# Mutating a helical minibinder against an Oceanospirillales oligoketide cyclase

The target is an oligoketide cyclase/lipid transport protein from Oceanospirillales, or possibly one domain of it. Every structure and outcome described here is computed, and none has been measured.

Target sequence: MAVVIDRSALVRYSPLQMYALVNDVTRYSEFLDGVASTRVFEQSESHMLAELVLSKLGVRVILVTRNTLVTGEVIKLQLEKGPFKNLIGEWHFRPLGDSGCKVSLHLVFEPENKLLGKAVGTVMSQVGGQLVSSFCQRADQIYG

Starting design, 87 residues: NKEEIKKKKKELEKMLPSIRDALLNNSESKEEIEKRLREFRKKLKEVSKEVEKSSGLTEEEREEREFIEEAKRMFLILLIFFLIFFQ

The two are predicted to dock like this:
């Protein structure tokens, strides 16, 4: 079974600005509901290993991602720890004119068990809308 | 008892896909889905307590424990979906 989250938005900030915002996981708890804490274990220009602790409904979830980075262009993430058996994703930051950016997120994950049922081979292009919108709203706060 | 565990297991099995479909189809409000998640969590805790009373040594008892672990995993997945969809 595969679930696809695919969402984009157009913003008036540069690709580098939006990349920097999304890559700054240490600030996630300031504006993303449910992020209780974050921790960066490894970081370079091309790599990041980070932990997110989510907390909602009295429940905590630990996610660890290993990210491959292309500054101002791409953040590829792969889940190393969490409830998904595999989760991969990509953020893309594409120039739009002289001063804008198209921000997109594509997530794929396959929960392997009978409890969620079998995969339907349908790709949903509008899933994940509020997450991308939250980063756009944060960009307005930080850059606007 | 075992019949009560079986009944509650079937209820949990029906609840997960229902919550998943509500999230993916955007067919219910944030508050309605949150309520379903709370109800699922409560029932899962009840069943987990009953399953933990066994030794876990028979095949059926191992399957019950495996079910509980997978149901917990699926609940966490749905919780993450909820956070993604309702920022």
């Amino acid at each position: 079974m595969a679930v696809v989250i695919d969402r984009s938005a157009l913003v008036r900030y540069s690709p580098l600005q939006m990349y920097a915002l999304v890559n700054d996981v240490t600030r996630y708890s300031e504006f993303l509901d449910g992020v209780a804490s974050t921790r960066v274990f490894e970081q370079s220009e091309s790599h990041m290993l980070a932990e997110l602790v989510l907390s909602k409904l009295g429940v905590r979830v630990i996610l660890v991602t290993r990210n491959t980075l292309v500054t101002g262009e791409v953040i590829k993430l792969q889940l190393e720890k969490g409830p998904f058996k595999n989760l991969i994703g990509e953020w893309h930051f594409r120039p739009l004119g002289d001063s804008g950016c198209k921000v997109s997120l594509h997530l794929v994950f396959e929960p392997e068990n009978k409890l969620l049922g079998k995969a339907v081979g349908t790709v949903m292009s509008q899933v994940g809308g509020q997450l991308v919108s939250s980063f756009c709203q944060r960009a307005d706060q930080i850059y606007g | 008892n075992k019949e009560e565990i079986k009944k509650k297991k079937k209820e949990l099995e029906k609840m997960l896909p229902s919550i998943r479909d509500a999230l993916l189809n955007n067919s219910e409000s944030k508050e309605e889905i949150e309520k379903r998640l709370r109800e699922f969590r409560k029932k899962l805790k009840e069943v987990s307590k009953e399953v933990e009373k066994s030794s876990g040594l028979t095949e059926e008892e191992r399957e019950e424990r495996e079910f509980i672990e997978e149901a917990k995993r699926m609940f966490l997945i749905l919780l993450i979906f909820f956070l993604i969809f309702f920022q």

The binder meets the target mainly through helix 3. Its L76, I77, L79, I80, F81 and L83 cover a largely hydrophobic surface that includes target L54, V59, V61, P83 and F84. Helix 2 lies against target L57, and binder R41 hydrogen-bonds to the backbone there. Helix 1 reaches target L115 and L116, while the binder's terminal Q87 hydrogen-bonds to the backbone of target D33. This is the first working design, and each round is compared with the working design of the moment.

## Round 1: E13M/L16I/F75L

Binder E13 and L16 both rest on target L115, and binder F75 touches target V59. The variant underperforms by a wide margin in silico and is dropped. The model cannot place it reliably, so no contacts show which mutation is responsible.

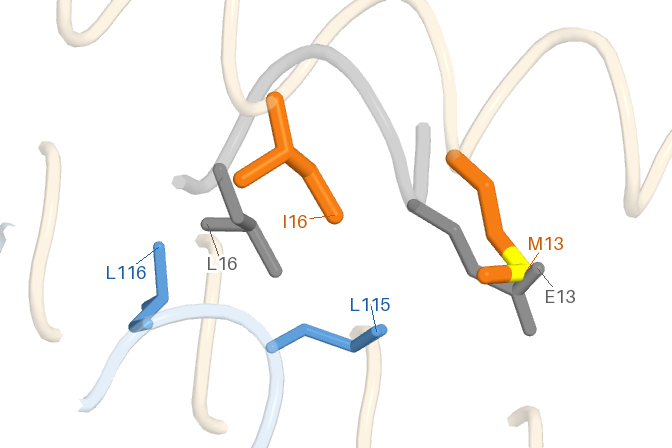
L16I and E13M near target L115 and L116, with old side chains in gray, new ones in orange and target residues in blue. Throughout, dashed lines are the polar contacts of just the one model drawn; the text follows the consensus of the predictions, so the two can differ.

## Round 2: R38E/I77L/F86Y

Binder R38 lies against target L57, I77 covers target P83 and F84, and F86 grazes target Q130. Predicted affinity falls sharply, and the starting design stays. No dependable complex emerges. Leucine branches differently from isoleucine and may fit less well at 77, but its effect cannot be separated from the others.

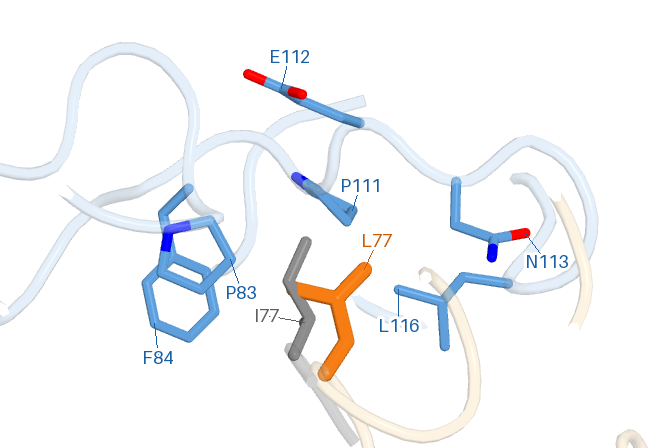
I77L among target P83, F84, E112 and L116.

## Round 3: F67Y/F75M/F81M

Three binder phenylalanines change: F67 on target L115, F75 on target V59, and F81 on target F84 and F109. By the model, the variant is far less likely to bind, and it is set aside. Its placement is uncertain, so any cost of trading rigid rings for flexible methionines is conjecture.

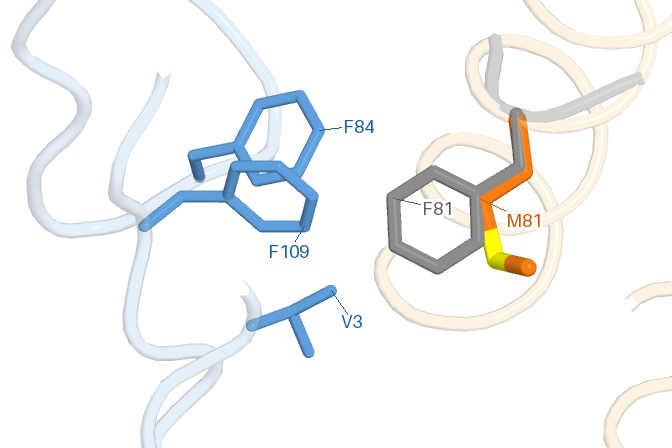
F81M near target V3, F84 and F109, with the variant superimposed on the earlier design's pose.

## Round 4: L76V/L79A/L83F

Binder L76 touches target V61 and P83, L79 meets target K56, L57 and V59, and L83 sits against target G34, L54 and K56. Computed binding goes down steeply, so the leucines remain. There is no trustworthy pose to inspect. Shrinking two side chains while enlarging a third plausibly spoils the shape of this helix face.

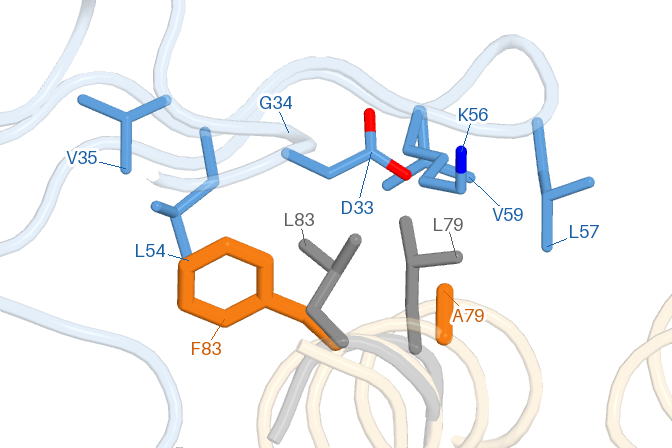
L83F and L79A beside target G34, L54, K56, L57 and V59.

## Round 5: F67V/R73N/F82A

Binder F67 contacts target L115, R73 leans on target P83, and F82 just reaches target K56. The mutations are predicted to impair binding severely and are discarded. All three shorten side chains, but the model settles on no clear arrangement that would explain the loss.

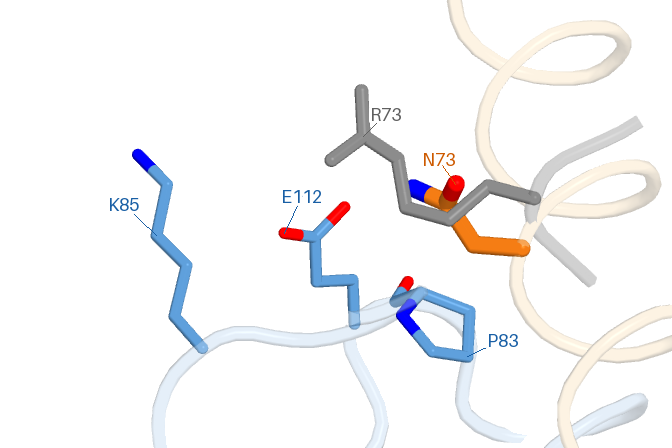
R73N with target P83, K85 and E112.

## Round 6: R38E/R41Q/L83V

Binder R38 touches target L57, while R41 hydrogen-bonds to the backbone of target L57 and G58 and lies on V59. Binder L83 contacts target G34, L54 and K56. Predicted affinity falls, leaving the working design unchanged.

E38 and V83 keep their partners, but Q41 retains only the bond to target L57, and binder L37 loses that leucine. A looser hold by helix 2 may outweigh the gains, which include a salt bridge from binder K30 to target D33.

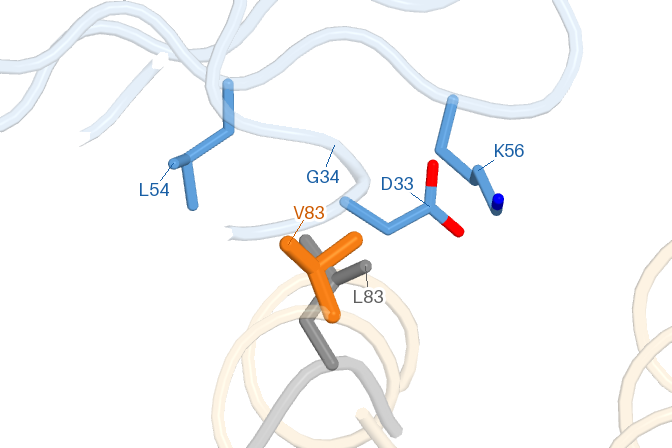
L83V against target D33, G34, L54 and K56.

## Round 7: L16V/L83I

Binder L16 rests on target L115, and L83 on target G34, L54 and K56. The pair outperforms the starting design in silico and becomes the working design.

V16 still touches target L115, and I83 keeps target L54 and K56 but leaves G34. Binder R41 also loses its bond to target G58. These contacts do not explain the gain, and neither mutation can be credited alone.

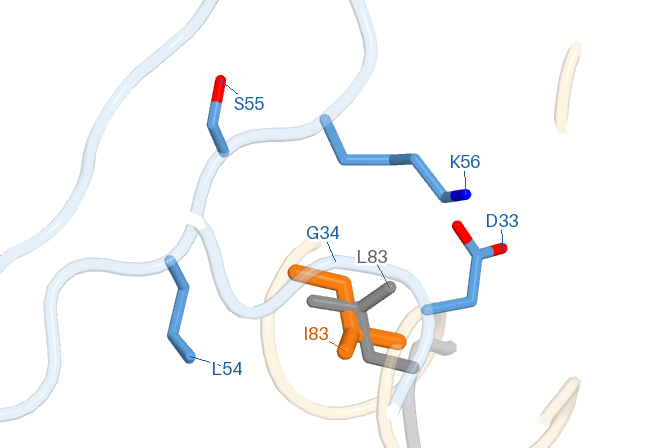
L83I beside target G34, L54, S55 and K56.

## Round 8: E70A/M74F

Binder E70 touches target N113 and makes a backbone hydrogen bond with it, and M74 lies against target N113 and L116. Computed binding goes down, and neither mutation is kept.

A70 now meets target E112, and F74 meets target L115. Binder V16 loses that leucine, and R20 loses its bond to the backbone of target L116. The rigid ring may crowd helix 1 away from this loop.

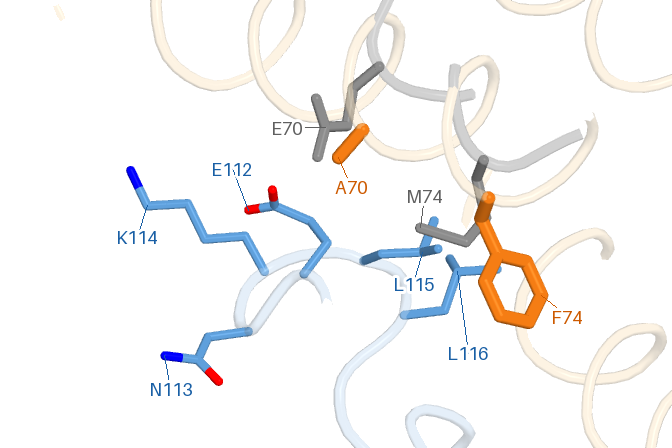
E70A and M74F along target E112, N113, L115 and L116.

## Round 9: F81Y/F82W/I84V

In the working design, F81 contacts target F84, F82 contacts target K56, and I84 contacts target L131. The model rates the variant much less likely to bind, so it is dropped. It has no reliable pose. Burying a tyrosine hydroxyl among hydrophobic side chains could be costly, though this round does not isolate that effect.

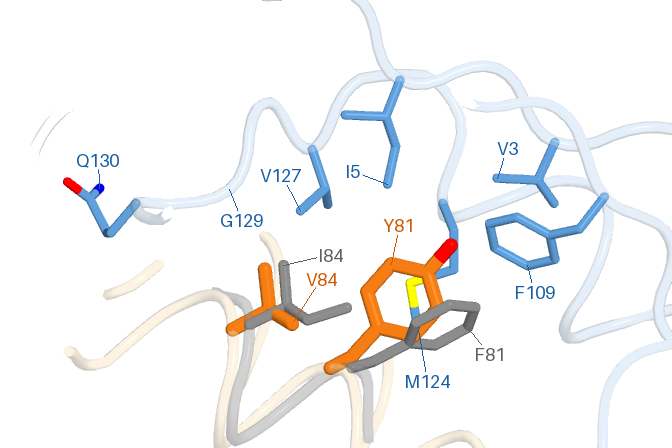
F81Y and I84V near target F109, M124, V127 and Q130.

## Round 10: I77F/F85V

Binder I77 sits on target P83 and F84, while F85 only brushes target Q130. Predicted affinity falls a long way, and the round 7 design stands.

F77 leaves target P83 and spreads over F84, F109, V120 and M124, while V85 makes only glancing contacts. Binder V16 loses target L115, R73 loses target P83, and R20 loses its bond to target L116. The large ring seems to gain its contacts by disturbing the rest of the interface.

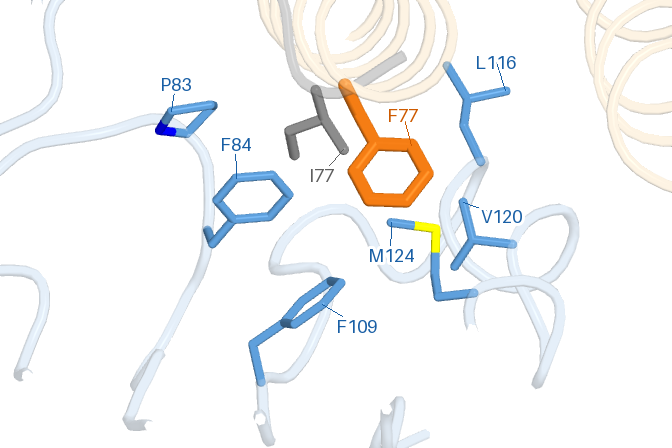
I77F among target P83, F84, F109, V120 and M124.

## Round 11: K2Y/F85L

Binder K2 has no persistent contact with the target, and F85 skims target Q130. Together the mutations are predicted to improve binding, and both enter the working design.

Y2 also finds no lasting partner, but L85 settles on target Q126 and V127, and binder F81 gains target V120. Leucine probably fits this target helix better than the ring does, although an indirect contribution from Y2 is possible.

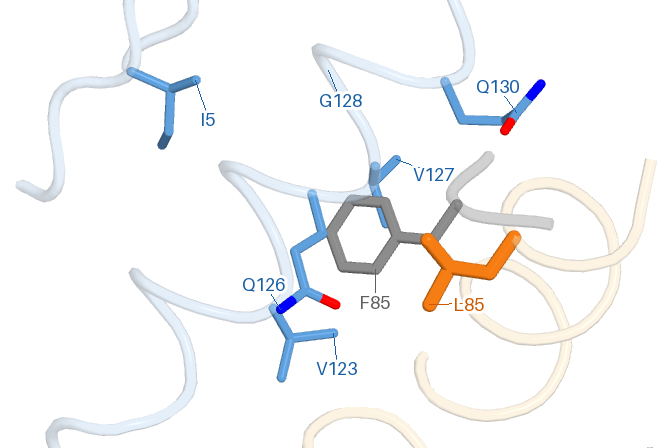
F85L beside target V123, Q126, V127 and Q130.

## Round 12: R20I/L24A/E70I

Binder R20 hydrogen-bonds to the backbone of target L116 and touches L116 and A119. Binder L24 rests on target T122 and V123, and E70 hydrogen-bonds to target N113. Computed binding goes up, and all three mutations are carried forward.

I20 covers target L116, A119, V120 and V123. A24 keeps target T122 and makes a backbone hydrogen bond to Q126, while I70 hardly engages the target. Binder L23 gains target V123, and M74 trades target N113 for E112 and L115. A hydrophobic residue at 20 and a small one at 24 may let helix 1 lie closer to the target helix, repaying the lost hydrogen bonds.

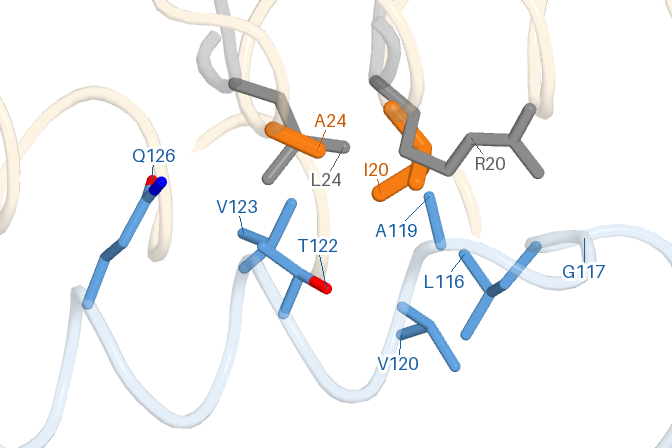
R20I and L24A along target L116, A119, V120, T122, V123 and Q126.

## Round 13: V16E/D21N

Binder V16 now touches target L115 and L116, and D21 is at the edge of contact with target A119. The variant underperforms in silico and is not retained.

E16 only grazes target N113 and L116, and N21 stays marginal. Binder E13 and M74 both lose target L115. The likeliest cause is a charged group placed where valine had covered two leucines.

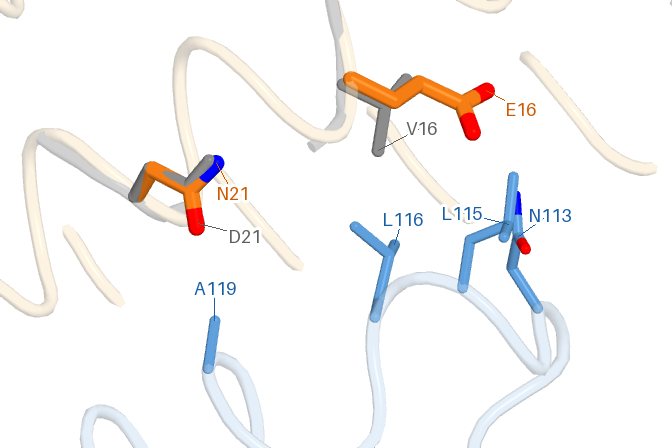
V16E and D21N near target N113, L115, L116 and A119.

## Round 14: R41H/F75Y/I77P

Binder R41 bonds to the backbone of target L57 and, like binder F75, touches target V59. Binder I77 contacts target P83, F84 and L116. Predicted affinity falls heavily, so the round 12 design stays.

H41 loses the hydrogen bond, Y75 turns up at target L115 and L116, and P77 meets target V61 and P83, suggesting that the binder has shifted. Proline lacks the amide hydrogen that a helix needs and may distort helix 3.

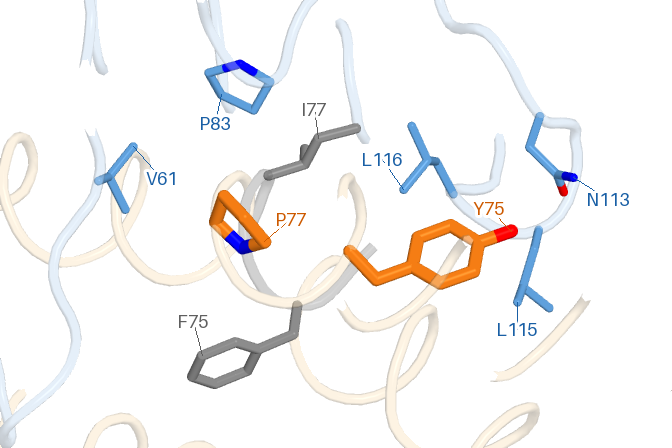
I77P and F75Y near target V61, P83, L115 and L116, with the old binder superimposed on the new pose.

## Round 15: L79I/I80M

Binder L79 lies on target K56, L57 and V59, and I80 on target L54, V61, P83 and F84. Computed binding is essentially unchanged, and the working design is kept.

I79 touches target V59 and V61, and M80 reaches target L63 and F84. This patch appears to accept some reshuffling among hydrophobic side chains of similar size.

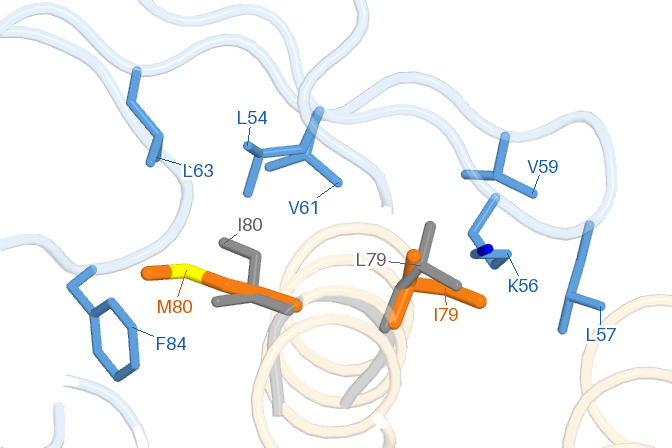
I80M and L79I over target L54, V59, V61, L63 and F84.

## Round 16: A24F/I70M

Binder A24 touches target T122 and has a backbone hydrogen bond to Q126, while I70 skirts target E112, N113 and L115. The variant is less likely to bind, by the model, and is set aside.

F24 keeps alanine's contacts and adds none, and M70 meets target N113. Binder I20 loses target V120, and M74 loses target E112 and L115. Bulk at 24 may prop helix 1 away, though M70 could also unsettle its neighbor M74.

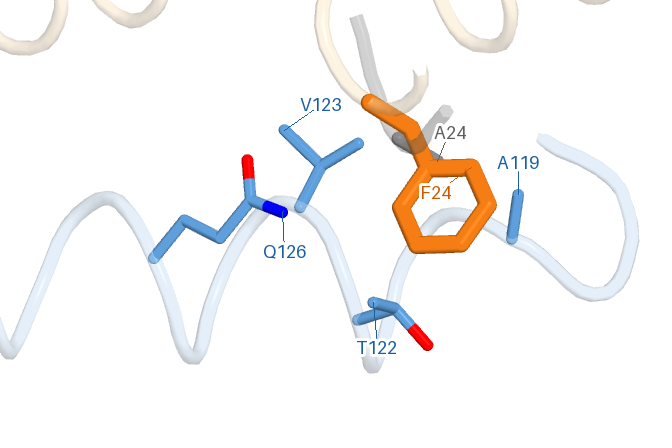
A24F beside target A119, T122, V123 and Q126.

## Round 17: R41Y/L79R

Binder R41 hydrogen-bonds to the backbone of target L57 and touches V59, and binder L79 covers target K56, L57 and V59. The pair is predicted to impair binding and is discarded.

Y41 has no stable contact. R79 bonds to the backbone of target K56 and keeps V59, but binder F75 and F82 lose their target partners. The new bond apparently cannot replace the old one and the surrounding hydrophobic packing.

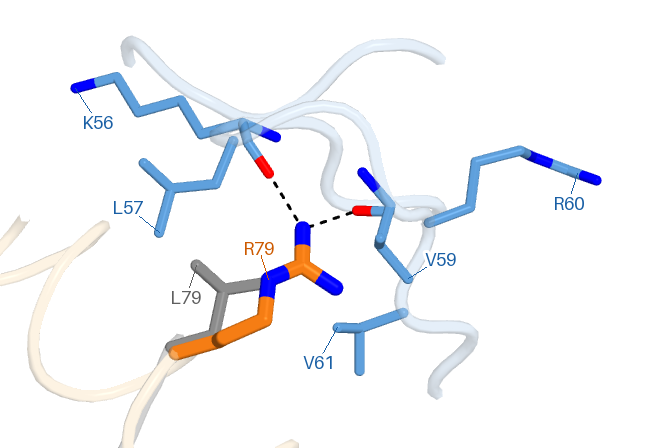
L79R with target K56, L57, V59 and V61.

## Round 18: R73L/F81A

Binder R73 touches target P83 and forms a salt bridge with target E112. Binder F81 nestles among target F84, V120, V123, M124 and V127. Predicted affinity falls, and both mutations are dropped.

L73 keeps target P83 but cannot form the salt bridge, and A81 scarcely reaches target V123 and V127. Binder I77 also loses target L116. The emptied hydrophobic pocket and the lost charge pair may both contribute.

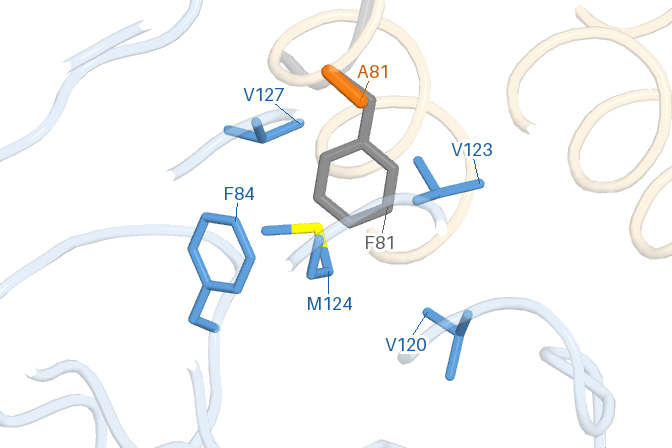
F81A among target F84, V120, V123, M124 and V127.

## The resulting design

The best design overall comes from round 12 and carries K2Y/L16V/R20I/L24A/E70I/L83I/F85L. It far outperforms the starting design in silico, and its interface is predicted with confidence.

Final sequence: NYEEIKKKKKELEKMVPSIIDALANNSESKEEIEKRLREFRKKLKEVSKEVEKSSGLTEEEREEREFIEIAKRMFLILLIFFIILFQ

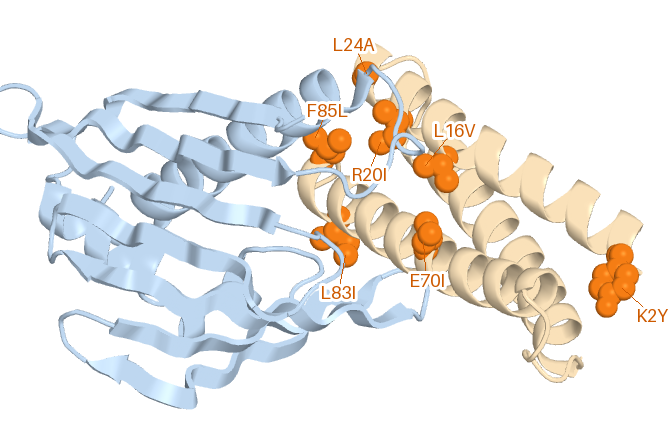
The final complex, with the target in pale blue, the binder in pale orange and side chains that differ from the start as orange spheres.

## What this target wants from a binder

The predictions favor a closely fitted hydrophobic face on helix 3, although mutations always came in groups and preferences at single positions are inferred. Binder L76, I77, L79, I80 and I83 supply medium-sized aliphatic side chains for the surface around target L54, V59, V61, P83 and F84, with some latitude at 79 and 80. Phenylalanine at binder position 81 bridges target F84 and the neighboring helix, which binder I84 and L85 also cover.

On binder helix 1, the model favors compact hydrophobic residues at 16 and 20 and a small one at 24, facing the target from L115 to Q126. Around the edge, the favored design keeps R41 for the backbone of target L57, R73 for target E112, flexible M74 for target L115 and L116, and the untested Q87 for target D33.

Predicted binding is poorer in variants with charge at binder positions 16 or 79, aromatic bulk at 24, 74, 77 or 83, proline at 77, or a replacement for R41 or F81. Every variant with three mutations in helix 3 fares far worse in the model. A side chain that gains contacts of its own is best judged by what its neighbors keep.